The starting design is a 115-residue nanobody that sits against a mostly helical face of a Mesorhizobium baseplate protein J-like domain-containing protein, using all three CDR loops and part of its framework. No binder here has been made or tested; structures and outcomes alike are computed.

Target sequence: MKTHFMLEVRGFNAGETDIRDRLARDPILAADPQLAYVYEAVYEAVYDNPDGLKYCAVLCIGHADRVPAGSEDNRRAEEEKAAQERADNARSWILEMVNDLAYSAGYSPQQDWPNVERAVAYQVGVGAASLATPPGTLSAGLKNRRVEIVIAGVNVDVIDTYDDQKFVLGV

Starting binder: QVQLVESGGGLVQAGGSLRLSCAASGFTVSDYVMAWYRQAPGKEREWVAAIFRRKGKTKYADSVKGRFTISRDNAKNTVYLQMNSLKPEDTAVYYCYVVVGGKYWGQGTQVTVSA

Computed backbone of the complex, before any changes:
Amino acid sequence: MKTHFMLEVRGFNAGETDIRDRLARDPILAADPQLAYVYEAVYEAVYDNPDGLKYCAVLCIGHADRVPAGSEDNRRAEEEKAAQERADNARSWILEMVNDLAYSAGYSPQQDWPNVERAVAYQVGVGAASLATPPGTLSAGLKNRRVEIVIAGVNVDVIDTYDDQKFVLGV
Amino acid sequence: QVQLVESGGGLVQAGGSLRLSCAASGFTVSDYVMAWYRQAPGKEREWVAAIFRRKGKTKYADSVKGRFTISRDNAKNTVYLQMNSLKPEDTAVYYCYVVVGGKYWGQGTQVTVSA
Repeated sequence: MKTHFMLEVRGFNAGETDIRDRLARDPILAADPQLAYVYEAVYEAVYDNPDGLKYCAVLCIGHADRVPAGSEDNRRAEEEKAAQERADNARSWILEMVNDLAYSAGYSPQQDWPNVERAVAYQVGVGAASLATPPGTLSAGLKNRRVEIVIAGVNVDVIDTYDDQKFVLGV
Repeated sequence: QVQLVESGGGLVQAGGSLRLSCAASGFTVSDYVMAWYRQAPGKEREWVAAIFRRKGKTKYADSVKGRFTISRDNAKNTVYLQMNSLKPEDTAVYYCYVVVGGKYWGQGTQVTVSA
């Protein structure tokens, strides 16, 4: 059965693009068990898959707040860069967490997401094209500067459990 | 602040038993995969056992299967390692390990198994 869930981490400061930095300054957020669903899903497909019938795909979508000043080209470039960096960092963070989780289960950590037929991860920045709320306030910026993580799978227990749910964390 | 504190180590004769405890704070143990590692003098740390979140599925290193049991008590926020039929080869410092936004190790508890 094909299922999916979504996790959104909000509350990046302006210029902050690494989810690791975002989590480091907010220990309550970092310890939220809903964050673990993301890398548990990938771990399950890669490491807890004796029949080879589990498959998982992850898409990290990076978002920026609207940049308020400058030429349109410069604003768009700044928004696109921040969004893409958030997406890139989210993907690499998931890979690190999957390796750390695998280490908990007695596997040797891998340096990169292996070329495994059972799990893939992609990332894309969308600039400020999809704002969570209208821009113009500090509060709006904290909601708009975010990463969305879509996790879809086949026969992955954690994805089946939380099918069609979206978890919004951080703001 | 994530913190892990191991206890229950000691000196025991071969064939004996010990129960190790890992008291956790700053997170709920049933929400994460918890593991035990051990390190004998001059050797690398080696994985011993894990207990997974949700249904509490367990996994063991081949060298300890059938002798060791990992468990948890959610009310006490504590993970246990019951070690039976101990051998001199089980002599090591035992560490509790968790991933909660980052990697965390306890300080370790010494287990010594005499012949």

Numbering runs sequentially along each chain, not by an antibody scheme. Residues belong to the binder unless identified as the target's, and each step is made on, and compared with, the best design so far.

What happens to affinity when Y97H is introduced into CDR3? Predicted affinity falls. Tyr97 lies against target Tyr103 and Ser104, whereas histidine trades that packing for a hydrogen bond to the serine. Other binder residues gain contacts, but these apparently cannot replace the larger ring.

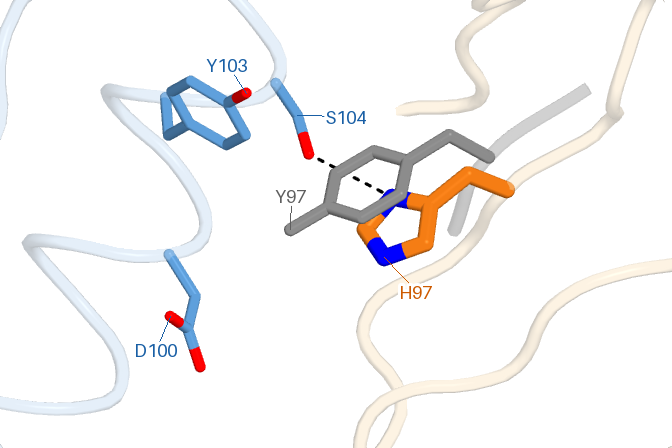
Y97H beside target Asp100, Tyr103 and Ser104, with the old side chain gray, the new one orange and target residues blue. In every panel, a dashed line is a polar contact in that particular model; the text counts only contacts that most of the models share.

Should K59Y, in CDR2, be kept, cut or treated as indifferent? Cut it; predicted binding worsens sharply. Lys59 hydrogen-bonds to target Tyr107 and the backbone of target Ala105. The variant cannot be placed reliably on the target, so losing those bonds is only a plausible cause.

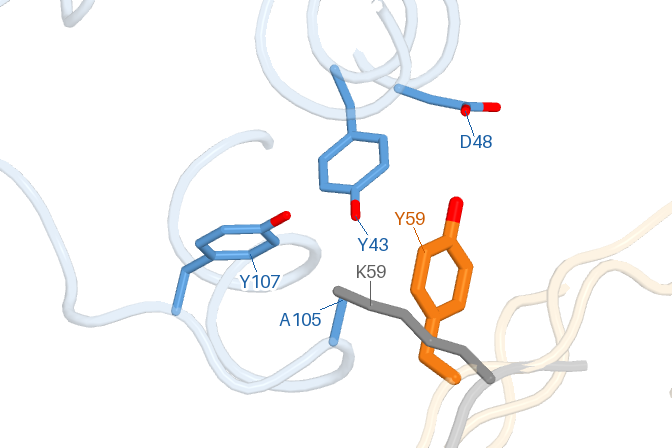
K59Y with target Tyr43, Asp48, Ala105 and Tyr107.

In which direction does Y32W, in CDR1, shift affinity? Neither; predicted affinity is about the same, and Tyr32 stays. Tyrosine hydrogen-bonds to the backbone of target Ala31, while tryptophan spreads across target Ala31, Asp32, Pro33 and Ala36. Broader packing seems to offset the lost bond.

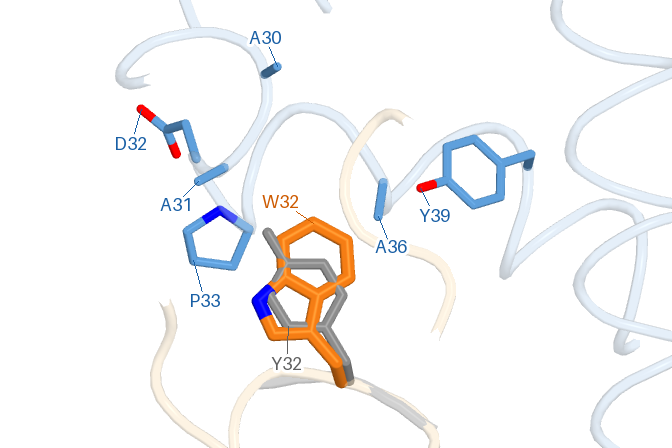
Y32W with target Ala31, Asp32, Pro33 and Ala36.

Can R53Q, in CDR2, be regarded as beneficial? Yes, it is predicted to help, and it is carried forward. Arg53 rests against target Tyr37 and forms a salt bridge with target Glu40. Glutamine instead hydrogen-bonds to that glutamate and nestles against it, suggesting that a shorter, neutral amide fits this spot better.

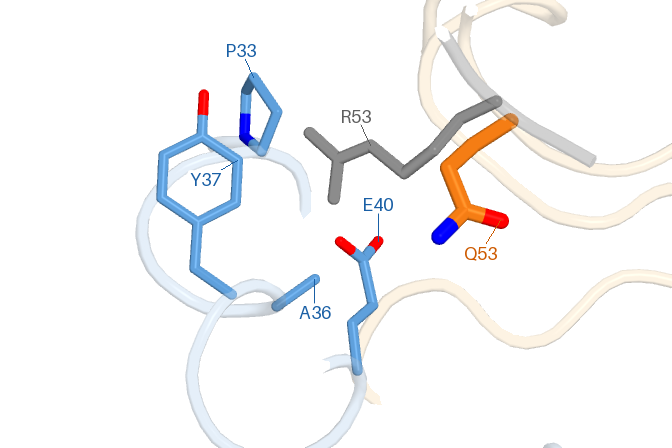
R53Q with target Tyr37 and Glu40.

How does affinity respond to S30K/G102R? Predicted affinity rises, and both changes are kept. Position 30, in CDR1, has no lasting target contact either way, and position 102, in CDR3, only grazes target Met97 before and after. The Gly101 backbone gains a hydrogen bond to target Trp93, hinting at an effect on loop shape, but neither change can be credited alone.

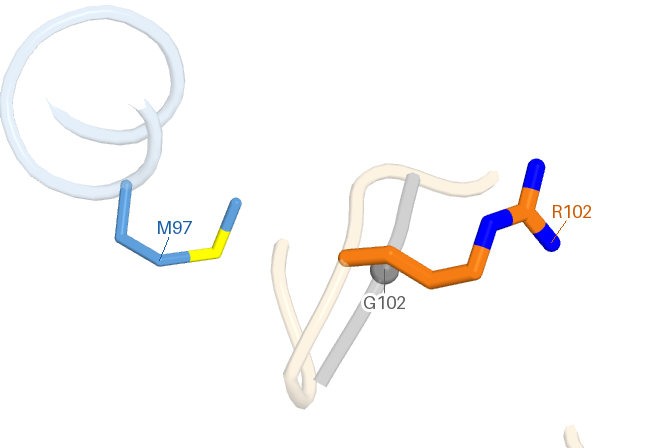
G102R with target Met97.

What is the call on R102V: keep, cut or indifferent? Cut; modelled binding is far worse. Valine loses the arginine's faint contact with target Met97. Gly101 also loses its hydrogen bond to target Trp93, and Tyr97 its bond to the backbone of target Asp100, although salt bridges appear elsewhere. A β-branched residue may disfavor the CDR3 shape that supports those bonds.

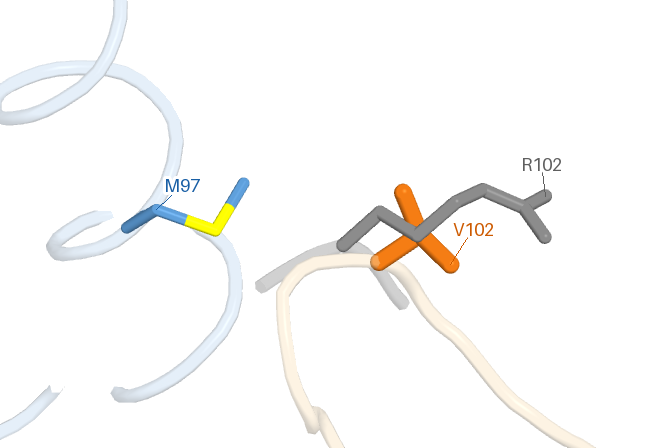
R102V with target Met97.

Which way does R54A, in CDR2, move affinity? Steeply downward, by prediction. In the best design so far, Arg54 forms a salt bridge with target Glu40. Alanine makes no lasting contact, and Gln53 stops nestling against the glutamate too. The arginine probably both complements the charge and helps seat its neighbor.

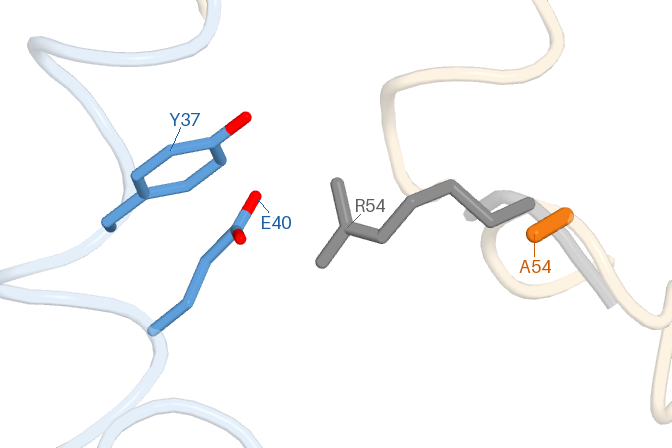
R54A with target Tyr37 and Glu40.

Is V99G, in CDR3, beneficial for engaging the target? No, it is predicted to be highly detrimental. Val99 presses against target Asp100, whereas glycine only skims that area. The binder shifts, and CDR1 exchanges contacts with target Ala31, Pro33 and Leu101 for others with target Ala36 and Tyr39. Valine's bulk and stiffer backbone may hold the binder in register.

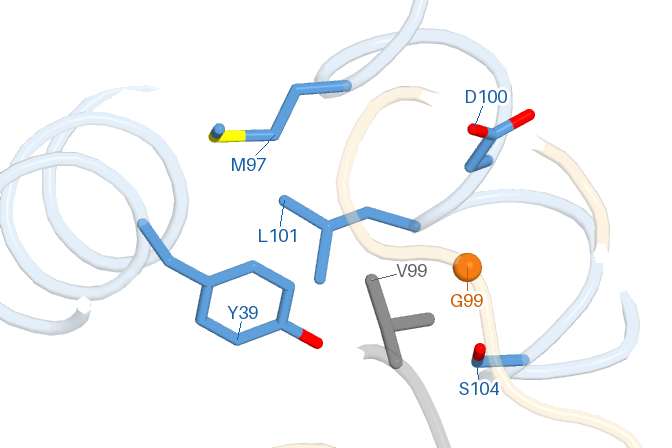
V99G with target Tyr39, Asp100 and Ser104.

What happens to affinity when A50S/Q53N enters CDR2? Computed affinity falls. Ala50 only brushes target Ser104; serine hydrogen-bonds to that residue's backbone, but Trp47 loses its own bond there. Asn53 still bonds to target Glu40, without glutamine's packing. The pair seems to swap one bond for another while giving up close fit, though the two effects cannot be separated.

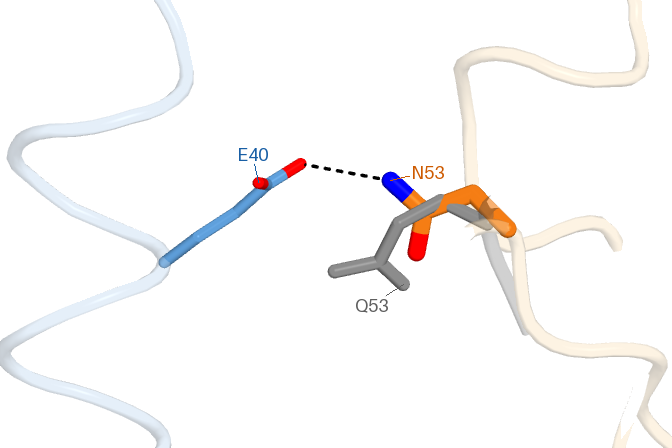
Q53N with target Glu40.

Is Q53I/V100A one to keep, to cut or to shrug at? Cut; expected binding is much weaker. Isoleucine cannot make glutamine's hydrogen bond and scarcely meets target Glu40. In CDR3, Val100's packing against target Ala31 dwindles to glancing contacts, and a new backbone bond from Gly101 to target Ala30 does not rescue the design. Either change could be responsible.

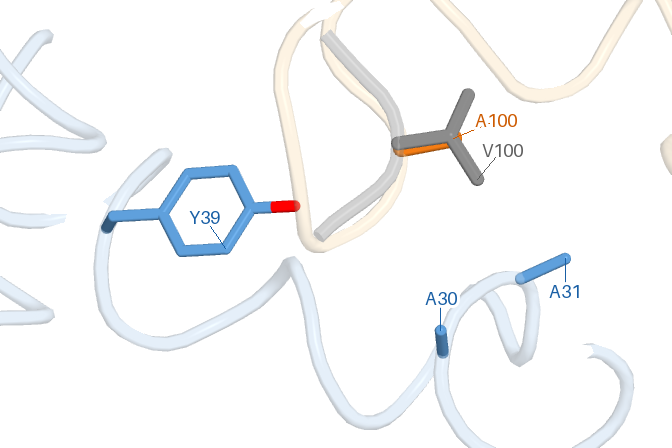
V100A with target Ala30, Ala31 and Tyr39.

In which direction does F52P, in CDR2, push affinity? Downward; it is predicted to drop. Phe52 lies against target Tyr43 and Ala105, while proline hardly reaches the tyrosine. Gln53 and Lys59 also lose hydrogen bonds, so removing the aromatic ring or constraining the backbone probably unsettles the wider loop.

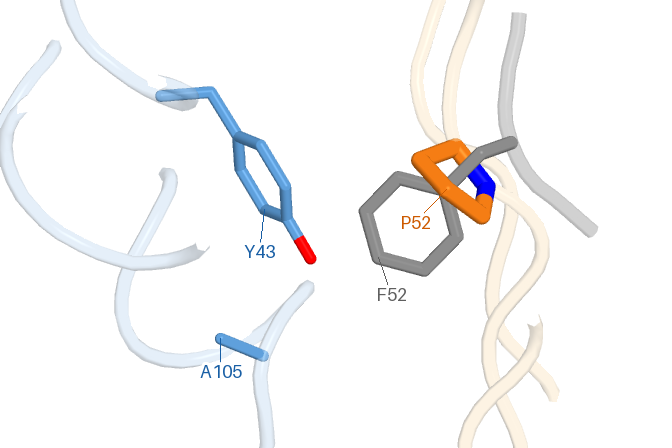
F52P with target Tyr43 and Ala105.

Does F27Y/V33P, in CDR1, benefit engagement? No, it is predicted to be very harmful. Either ring at position 27 only brushes target Ala31. Pro33 keeps valine's contacts with target Leu101 and Ser104 and adds target Tyr43. However, Tyr32 switches partners, Phe52 leaves target Ala105, and Gln53 loses its bond to target Glu40. Proline may distort the loop, but it is not tried alone.

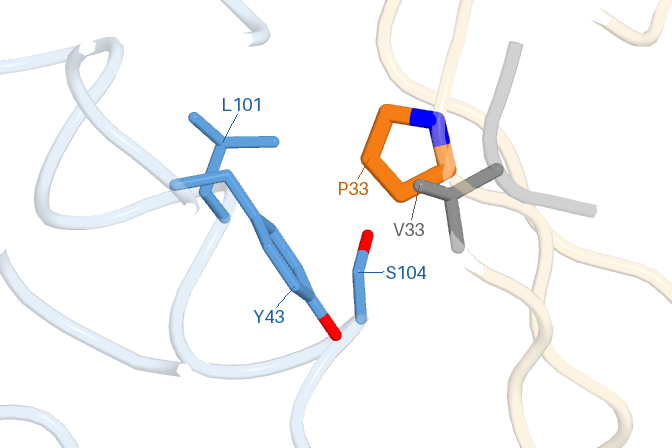
V33P with target Tyr43, Leu101 and Ser104.

What becomes of affinity with Y32D/K57E? Predicted affinity falls sharply. Beforehand, Tyr32 bonds to the backbone of target Ala31, and Lys57, in CDR2, just reaches target Asp48. The variant has no dependable modelled placement, so loss of the ring and repulsion between Glu57 and target Asp48 remain conjectures.

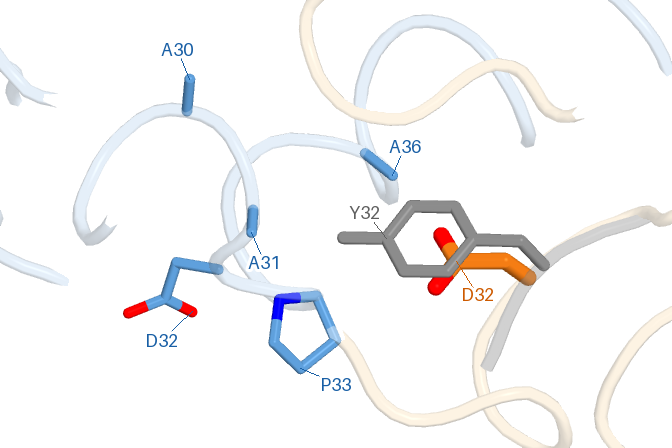
Y32D with target Ala31, Asp32 and Pro33.

Keep, cut or indifferent: which fits V33A/K103S? Cut; computed binding worsens greatly. Ala33 gives up valine's contact with target Leu101 and only grazes target Ser104. In CDR3, Ser103 hardly reaches target Asp100, against which the lysine rests. Gln53's hydrogen bond goes too. Both shorter side chains probably leave gaps, though their shares of the loss are unknown.

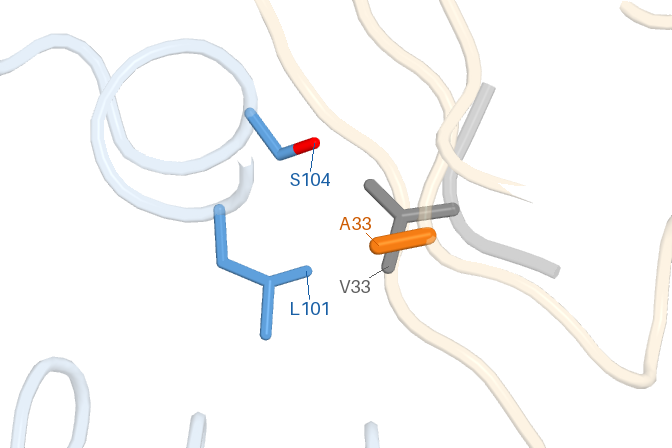
V33A with target Leu101 and Ser104.

Which way does Q53R/R54F shift affinity? Far downward, by prediction. Arg53 replaces glutamine's contacts and takes over the salt bridge to target Glu40, while Phe54 lies against target Asp157, Val158 and Thr161. Val33 also loses contact with target Ser104. Together with the earlier single changes, this suggests that the glutamate is better served by glutamine at 53 and arginine at 54.

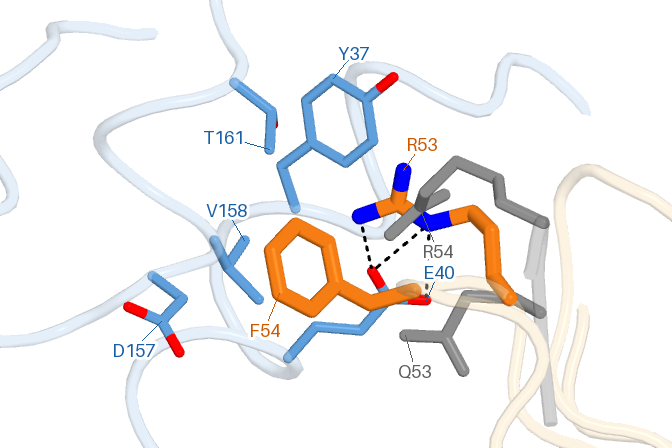
Q53R/R54F with target Tyr37, Glu40, Asp157, Val158 and Thr161.

Can G101A, in CDR3, be counted as beneficial? Yes, predicted binding improves, and the change is kept. Alanine preserves glycine's backbone hydrogen bond to target Trp93 and adds packing against target Ala30. Its methyl group appears to fill a small nonpolar space without disturbing the loop.

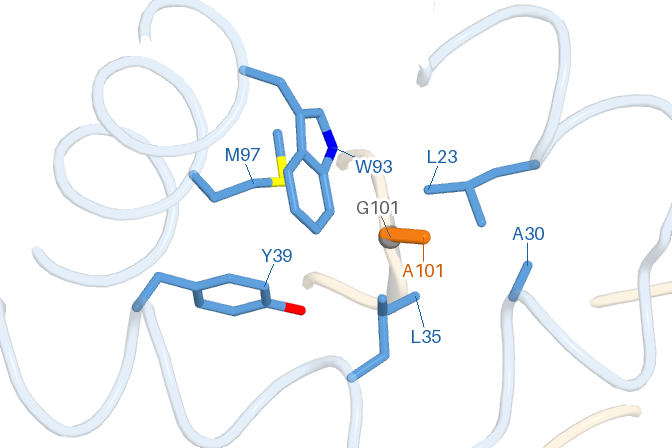
G101A with target Leu23, Ala30, Leu35 and Trp93.

What happens to affinity when Y32A is introduced? Predicted affinity falls, so Tyr32 stays. Alanine loses the hydrogen bond to the backbone of target Ala31 and makes no lasting contact in its place. Since tryptophan is tolerated without that bond, the position seems to need a side chain large enough to reach the target.

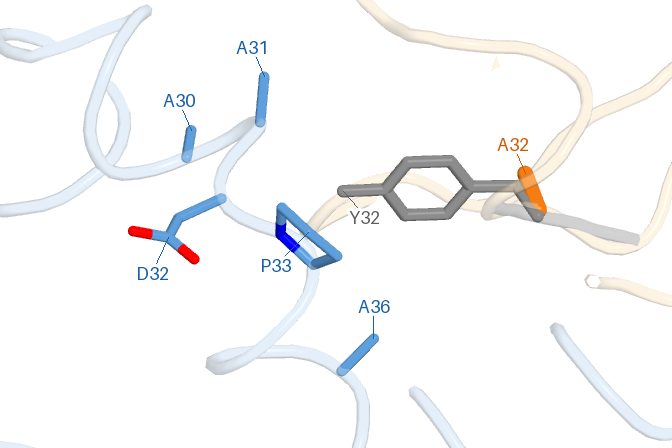
Y32A with target Ala31, Asp32 and Pro33.

The best design overall carries S30K/R53Q/G101A/G102R. It is predicted to bind far better than the start, and its interface is modelled with confidence.

Final binder: QVQLVESGGGLVQAGGSLRLSCAASGFTVKDYVMAWYRQAPGKEREWVAAIFQRKGKTKYADSVKGRFTISRDNAKNTVYLQMNSLKPEDTAVYYCYVVVARKYWGQGTQVTVSA

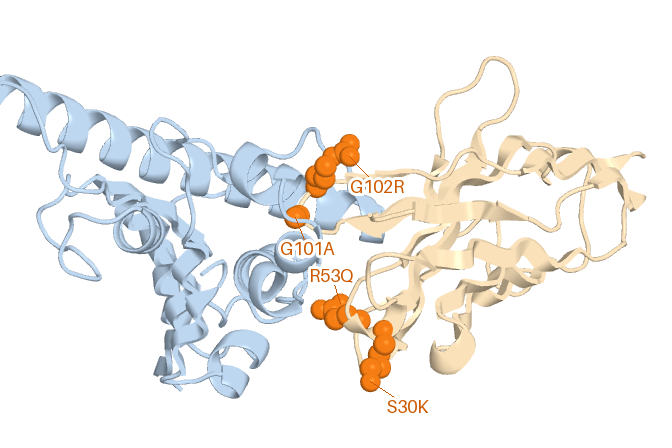
The whole final complex, with the target pale blue, the binder pale orange and side chains that differ from the start as orange spheres.

The predictions favor a binder that covers the target's helix from Asp100 to Ala105 with aromatic and aliphatic side chains: Tyr97, Phe52, Val33 and Val99, alongside the long Lys103. Framework residues Tyr37, Trp47 and Trp105 also lie there, though they are never varied. On the polar side, the predictions favor a neutral glutamine at 53 and a positive arginine at 54 for target Glu40, with Lys59 bonding to the backbone of target Ala105. Near target Ala30 and Ala31, they favor a large aromatic residue at 32 and a small nonpolar alanine at 101, flanked by Val100 and Arg102, with the backbone bond to target Trp93 intact.

They disfavor trimming side chains that already fit, proline at 52 and possibly 33, tyrosine at 59, and valine at 102. Against this target, an added contact looks most promising when it leaves the existing ones in place.